# Tuning a nanobody against an anti-anti-sigma factor

The starting design is a 126-residue nanobody that sits against a strand and a neighbouring helix of its target, an anti-anti-sigma factor from Williamsia. Every structure and binding change here is a computational prediction, not an observation.

Target sequence: MTSDLLPTNADSRQTASFHPAKWAFSVSVDAVTDRHALVRVHGDVDMLTSPRLLACINDAIVGYSEVTVDLSDVNFFSCAAAEIILAAYTRRPEGFRILAPSRAARRVLDLFENDRLFYDIGLESRP

Starting design: QVQLQESGGGLVQAGGSLRLSCAASERLSDDSAVGWFRQGPGKEREFAAAITLRYGILYYADSVKGRFTISRDNDKNTVYLQMNSLKPDDTAVYYCAAVLKYIPGRAGREEVYKYWGQGTQVTVSS

In silico complex, binder last:
């Protein structure tokens, strides 16, 4: 029931009723191979959520020699998020790539002269 | 001393779903990680999924991605593994494991987990 949240008609539904997975920011690491991680990012990357993105990218870089970050499901992408991506690329320019950034992510990343990040002709297909 | 107890295993038909729970005997610190490992018949124990507690970073083995979801209940010291679209190859004893001081980059590495539950059997019939 998303019938627009009219305040006076709110009833006392408990916590479970407001937990759709589509709302939440999430980051995950898929171990594509022993040396390649795919980091998936969903939701909005802003000042509140960007520390989790940073931690996730740092974990992936430490654990895997190749890291691809999929930003295709990012709805909002702050300058702070772009700085995290650029710092990670600068730290490890070999084996760090952005896959299929959403329009929101690309618009911000373009402001930081990030063309080198974007040879995202597509992640090599997995069989 | 942390004790882990798995629950939720059982028999399910292929294509079905199960939800495993891992209850910790005490609240785990934010520096912790909790993982799920599984050992199928005649196989080595392998990583399935993990969650880090400070930042909620989710890790998945390639064999379960898109079908399994790991999550936690902050208030109940409990980590869940939702398993959907189950296949006979998912048949295994599933173990919950924890490490109290997680070091980045090691969530999928069995040897870093110091505390282990007794395991719960999941059997997927065709």
């Amino acid at each position: 029931m998303t019938s627009d949240l009219l305040p006076t008609n709110a009833d006392s539904r408990q916590t479970a009723s407001f937990h759709p997975a589509k709302w939440a920011f999430s980051v995950s690491v898929d171990a594509v191979t022993d040396r390649h991680a795919l980091v998936r990012v969903h939701g909005d990357v802003d000042m509140l959520t960007s520390p989790r993105l940073l931690a996730c990218i740092n974990d992936a870089i430490v654990g895997y020699s190749e890291v691809t970050v999929d930003l295709s499901d990012v709805n909002f992408f702050s300058c702070a998020a772009a700085e995290i991506i650029l710092a990670a690329y600068t730290r490890r320019p070999e084996g760090f790539r952005i896959l299929a950034p959403s329009r929101a992510a690309r618009r911000v990343l373009d402001l930081f002269e990030n063309d080198r990040l974007f040879y995202d002709i597509g992640l090599e297909s997995r069989p | 001393q942390v004790q882990l107890q798995e629950s939720g295993g059982g028999l399910v038909q292929a294509g079905g779903s199960l939800r495993l729970s891992c209850a910790a005997s005490e609240r785990l610190s934010d520096d912790s990680a909790v993982g799920w490992f599984r050992q199928g018949p005649g196989k080595e124990r392998e990583f399935a999924a993990a969650i880090t507690l400070r930042y909620g970073i989710l890790y998945y083995a390639d064999s379960v991605k898109g079908r399994f979801t790991i999550s936690r209940d902050n208030d109940k010291n409990t980590v869940y593994l939702q398993m959907n679209s189950l296949k006979p190859d998912d048949t295994a004893v599933y173990y919950c494991a924890a490490v109290l001081k997680y070091i980045p980059g090691r969530a999928g590495r069995e040897e870093v987990y110091k505390y282990w539950g007794q395991g719960t059997q999941v059997t997927v019939s065709s």

Residues are numbered sequentially along each chain, not by an antibody scheme. The binder's Leu58 and Tyr60 form backbone hydrogen bonds with the target strand, while its Tyr55 and Ile57, in CDR2, rest on the helix. Binder Tyr59 and the CDR3 residues Tyr102 and Pro104 gather around the target's Asp59.

## Step 1: G56Y and P104R

Binder Gly56 only grazes target Val27 and Arg52, and Pro104 rests on target Asp59. True or false: with G56Y and P104R, predicted binding falls below that of the start?

False; it improves, and this becomes the working design. The pose shifts, and Arg104 lies across target Asn58, Asp59 and Val62, while Tyr56 makes little contact. Arginine's reach may help, but either mutation could be responsible.

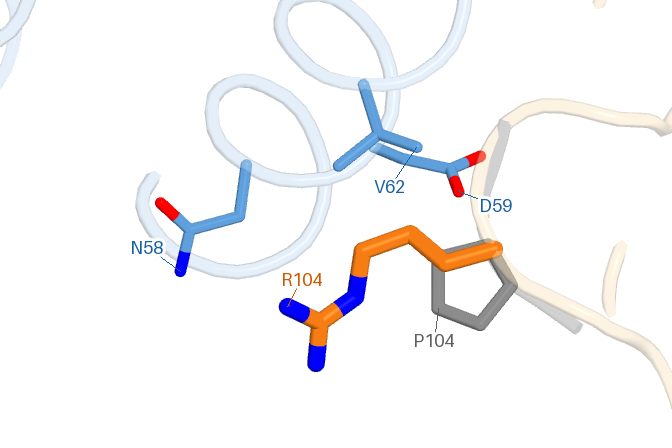
P104R beside target Asn58, Asp59 and Val62, with the old binder laid onto the new pose (old side chain gray, new orange, target blue). Dashes in these pictures mark polar contacts in a single prediction; the text goes by what most predictions agree on, which may be fewer bonds.

## Step 2: I57V and L58R

Binder Ile57 sits against target Ala55 and Cys56. Leu58 touches target Ser28 and pairs backbones with Val27 and Val29. Is the variant with I57V and L58R predicted to bind more or less avidly?

Far less avidly. No reliable pose emerges, so there are no contacts to interpret. Valine, one carbon shorter, may underfill the space against the helix.

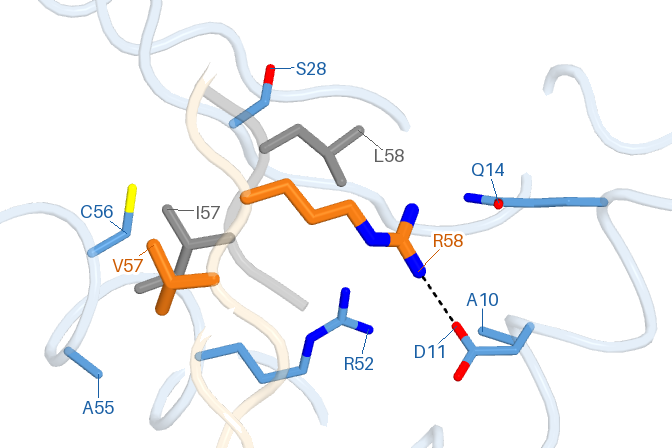
I57V and L58R with target Ala10, Asp11, Gln14, Ser28, Arg52, Ala55 and Cys56.

## Step 3: I57T and L58N

I57T and L58N put small polar side chains at the same helix and strand contacts. Is predicted binding lost?

Yes, it declines sharply, and the binder's placement is again uncertain. Both replacements of Ile57 remove hydrophobic bulk, a plausible shared cause, although position 58 changes each time too.

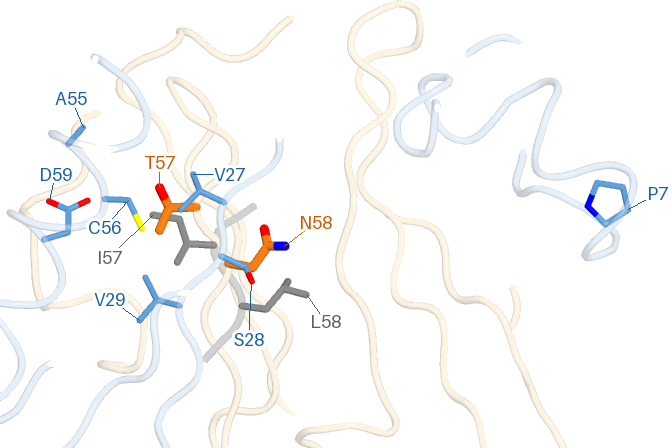
I57T and L58N with target Val27, Ser28, Val29, Ala55 and Cys56.

## Step 4: G108Y

Gly108, in the binder's CDR3, has no lasting contact with the target. Does G108Y give the target a stronger predicted partner?

No, a weaker one. Tyr108 reaches target Tyr64, but the pose moves and binder Arg104 leaves target Asn58. Accommodating the ring may cost more than its contact returns.

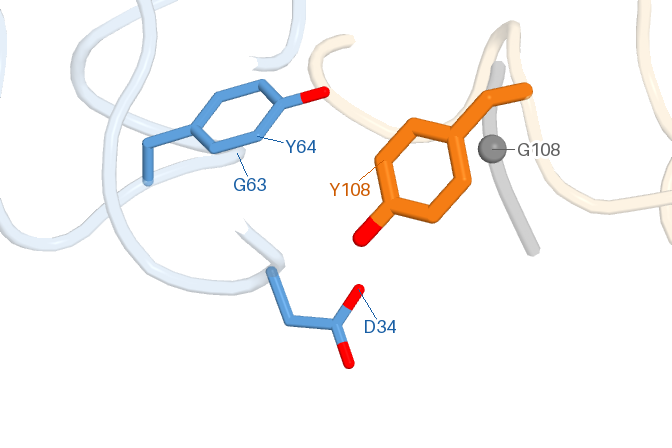
G108Y with target Asp34, Gly63 and Tyr64.

## Step 5: Y55M and L58H

Binder Tyr55 covers target Pro51, Arg52 and Ala55, with a backbone hydrogen bond to Arg52, while Leu58 lines the strand. Do Y55M and L58H sacrifice computed binding strength?

Yes, they do. Met55 keeps the packing without the hydrogen bond, and His58 loses the bond to target Val27. As the pose shifts, binder Tyr59 settles against target Asp59 and Arg104 leaves target Asn58. A looser hold by CDR2 may explain the decline.

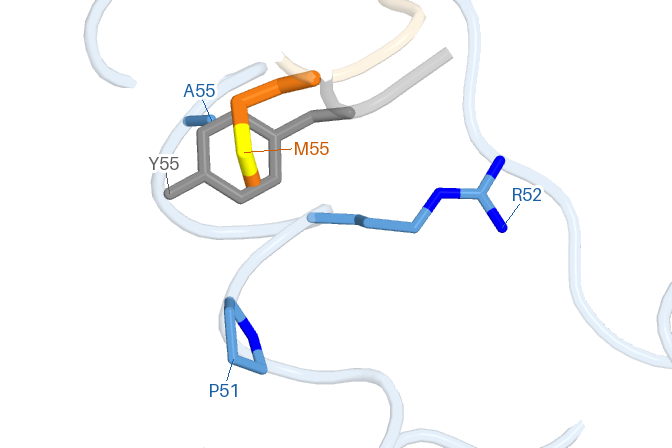
Y55M with target Pro51, Arg52 and Ala55.

## Step 6: Y56F and L58E

Binder Tyr56 brushes target Val27 and Arg52, near the strand-pairing Leu58. True or false: with Y56F and L58E, the binder is predicted to bind less well than the working design?

True. Phe56 stays peripheral, while Glu58, in an altered pose, keeps the bond to target Val29 but loses Val27 and Ser28. A negative charge may suit this strand poorly, given the target's nearby Asp30.

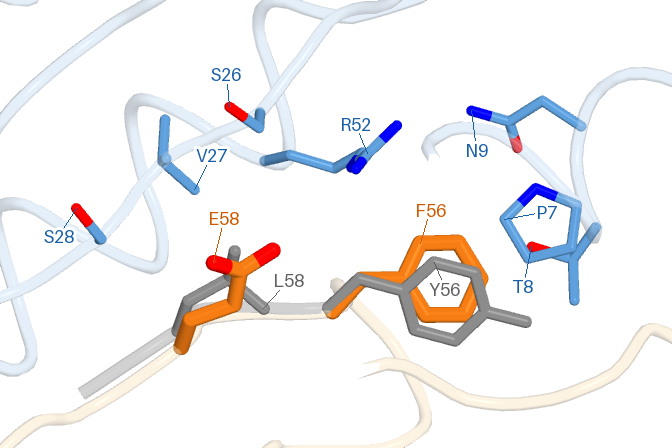
Y56F and L58E with target Ser26, Val27, Ser28 and Arg52.

## Step 7: Y56D and Y102R

Binder Tyr56 is at the interface's edge, whereas Tyr102 both presses on target Asp59 and hydrogen-bonds to it. Should we expect more or less avid binding with Y56D and Y102R?

Much less avid, in the prediction. Asp56 remains marginal, and Arg102 finds no stable contact despite its complementary charge. The binder moves, and its Tyr59 and Arg104 lose their hold on Asp59 too, suggesting that Tyr102 supports the whole cluster.

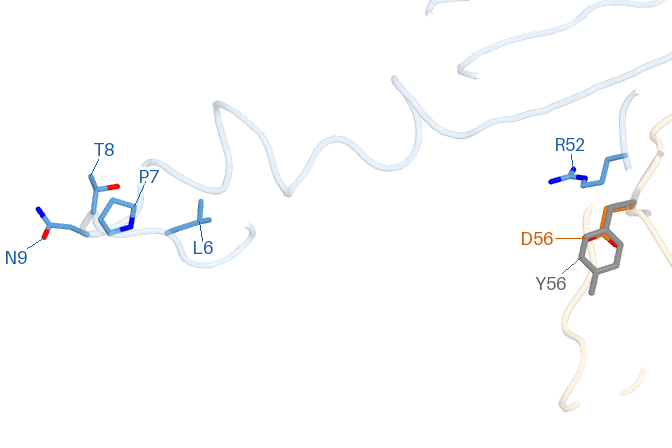
Y56D with target Leu6, Pro7, Thr8, Asn9 and Arg52.

## Step 8: I51T and R104H

Binder Ile51 makes no persistent target contact, while Arg104 spans target Asn58, Asp59 and Val62. Is binding lost with I51T and R104H?

Yes, modelled binding declines. His104 only skims Asp59 and Val62. In the shifted pose, binder Lys65 and Arg109 form salt bridges with target Asp30 and Asp34, and Arg106 bonds to target Gly63's backbone. However, binder Tyr60 loses its contact with Ser28 and its bond to Ala31, and the gains apparently fail to compensate.

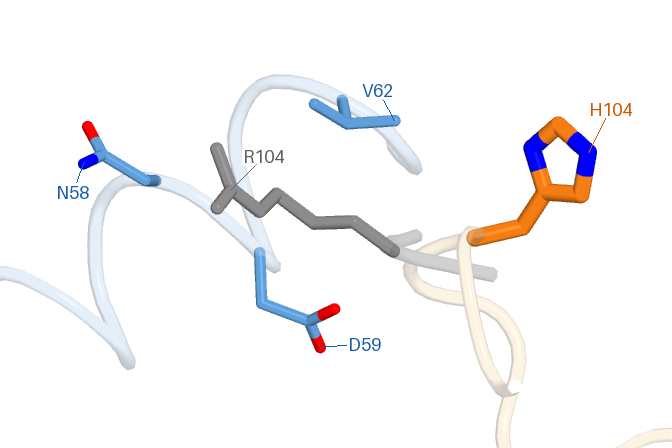
R104H, from the double mutant, with target Asn58, Asp59 and Val62.

## Step 9: R104H

Now the helix-spanning Arg104 changes alone. Does R104H make a stronger predicted partner than the working design?

No, a far weaker one. The pose shifts, with His104 touching target Asp59 and Val62 and even hydrogen-bonding to Asp59, so the contacts hardly explain a loss this large. By comparison, I51T seems to soften the damage in step 8.

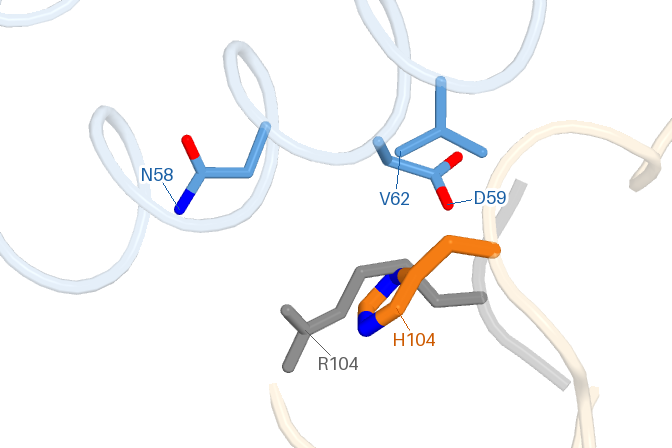
R104H with target Asn58, Asp59 and Val62.

## Step 10: Y56E and L58Q

Y56E and L58Q replace the binder's peripheral Tyr56 and strand-pairing Leu58. Do they sacrifice binding strength?

No, predicted strength is roughly preserved, and the working design stays unchanged. Glu56 makes little contact, and Gln58 keeps target Ser28 and Val29 while losing the Val27 bond. That bond therefore looks dispensable, and position 58 need not always be hydrophobic.

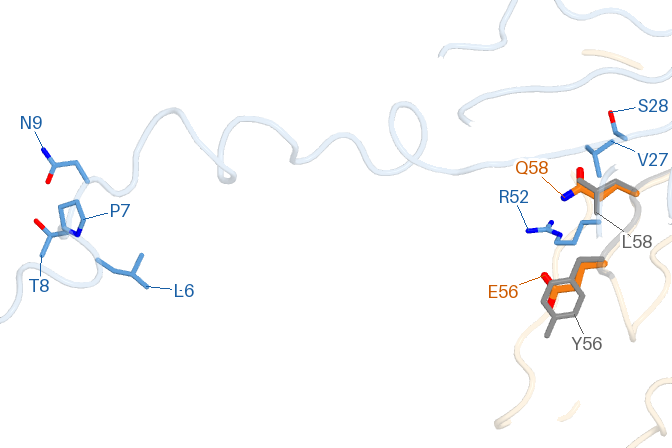
Y56E and L58Q with target Leu6 to Asn9, Val27, Ser28 and Arg52.

## Step 11: R104P and E110L

R104P restores proline where arginine covers target Asn58, Asp59 and Val62, and E110L changes a CDR3 residue with no regular target contact. True or false: the binder no longer binds as well?

False; predicted binding improves, and both mutations enter the working design. The pose adjusts, Pro104 touches only Asp59, and Leu110 stays off the target. These contacts don't explain the gain, though either mutation might favor a useful loop shape.

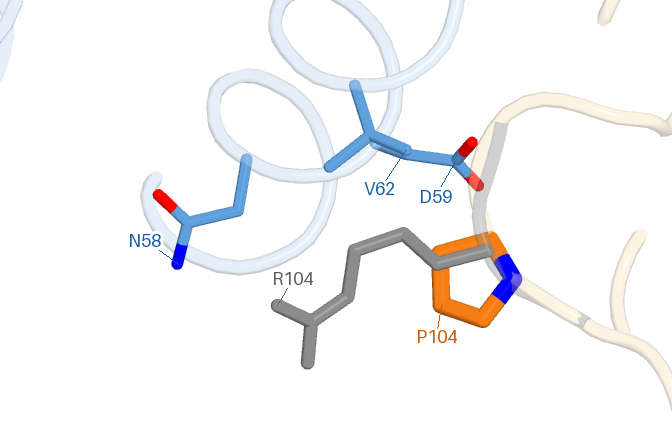
R104P with target Asn58, Asp59 and Val62.

## Step 12: Y56D and Y59R

Binder Tyr56 now leans on target Arg52, while Tyr59 touches target Val29 and hydrogen-bonds to Asp59. Is modelled binding more or less avid with Y56D and Y59R?

Less avid. Asp56 scarcely reaches Arg52, while Arg59 keeps Val29 and forms a salt bridge with Asp59. The shifted binder pairs Lys65 with target Asp30, but also brings it near the like-charged Arg40. Binder Tyr60 loses Ser28 and both backbone bonds to the strand, which probably outweighs the new bridges.

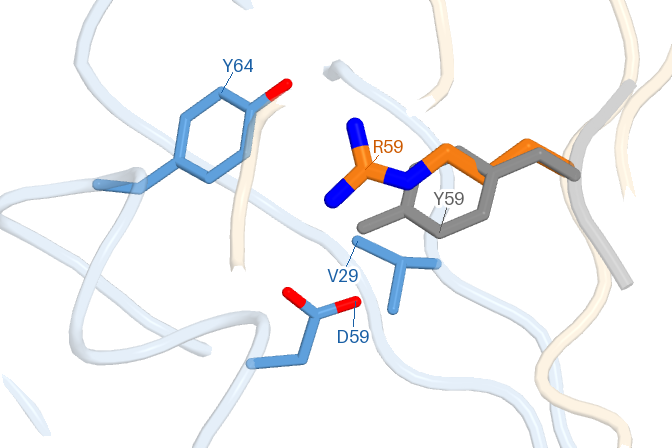
Y59R with target Val29, Asp59 and Tyr64, the old binder laid onto the new pose.

## Step 13: Y56T and G105N

Binder Tyr56 rests on target Arg52, and Gly105 hydrogen-bonds through its backbone to target Asp59. Is predicted binding lost with Y56T and G105N?

Yes, it drops steeply, leaving no dependable pose. The loop may need glycine's small size and flexibility, though losing the Tyr56 ring could also contribute.

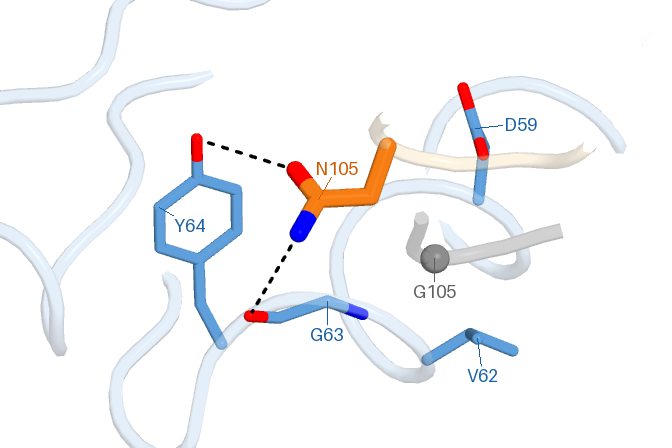
G105N with target Asp59, Val62, Gly63 and Tyr64.

## Step 14: Y59F

Binder Tyr59 contacts target Val29 and hydrogen-bonds to target Asp59. Does Y59F, which removes just the hydroxyl, give the target a stronger partner?

Yes, a stronger one by prediction, and it becomes the working design. Phe59 lies against both Val29 and Asp59. Burying a hydroxyl means stripping away its water, perhaps a poor trade when binder Tyr102 and Gly105 already bond to Asp59.

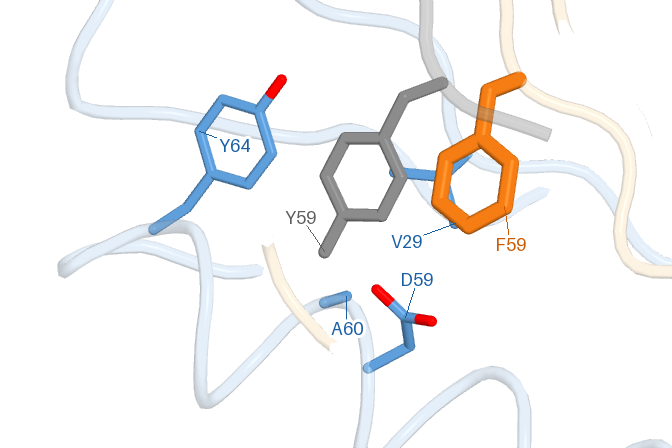
Y59F with target Val29, Asp59, Ala60 and Tyr64.

## Step 15: Y55L and L58I

Binder Tyr55 covers target Pro51, Arg52 and Ala55, and Leu58 runs along target Val27 to Val29. Do Y55L and L58I sacrifice predicted strength?

Yes, a great deal. Leu55 retains only the backbone bond to Arg52, binder Tyr56 also slips off Arg52, and Ile58 loses the Val27 bond. Since step 10 tolerates that last loss, reduced helix packing is the likelier cause.

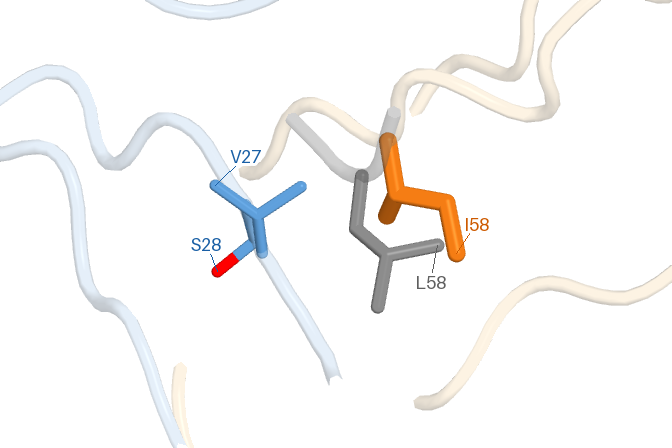
L58I with target Val27 and Ser28.

## What this target wants

The best design comes from step 14. It carries G56Y, Y59F and E110L, and is predicted to bind far better than the start, with a confidently modelled interface.

Final design: QVQLQESGGGLVQAGGSLRLSCAASERLSDDSAVGWFRQGPGKEREFAAAITLRYYILFYADSVKGRFTISRDNDKNTVYLQMNSLKPDDTAVYYCAAVLKYIPGRAGRLEVYKYWGQGTQVTVSS

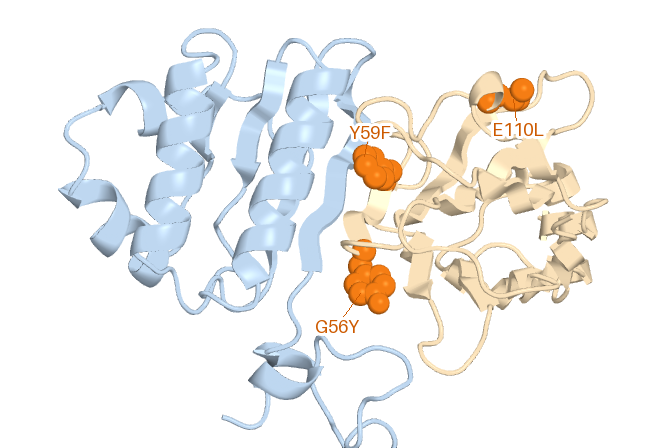
The final complex, with the target pale blue, the binder pale orange and side chains that differ from the start as orange spheres.

Along the target strand, the predictions favor backbone pairing through binder Leu58, Tyr60 and Asp62, with glutamine apparently acceptable at 58. Against the helix, they favor the broad ring of Tyr55 and the hydrophobic bulk of Ile57, while position 56 seems more tolerant. Around target Asp59, they favor phenylalanine at binder position 59, a hydrogen-bonding tyrosine at 102, and proline and glycine at 104 and 105.

They disfavor histidine at 104, tyrosine at 108, and salt bridges gained at the expense of strand pairing. Smaller side chains at 55 or 57 and charged ones at 58 or 102 also look risky, though that evidence comes only from paired mutations.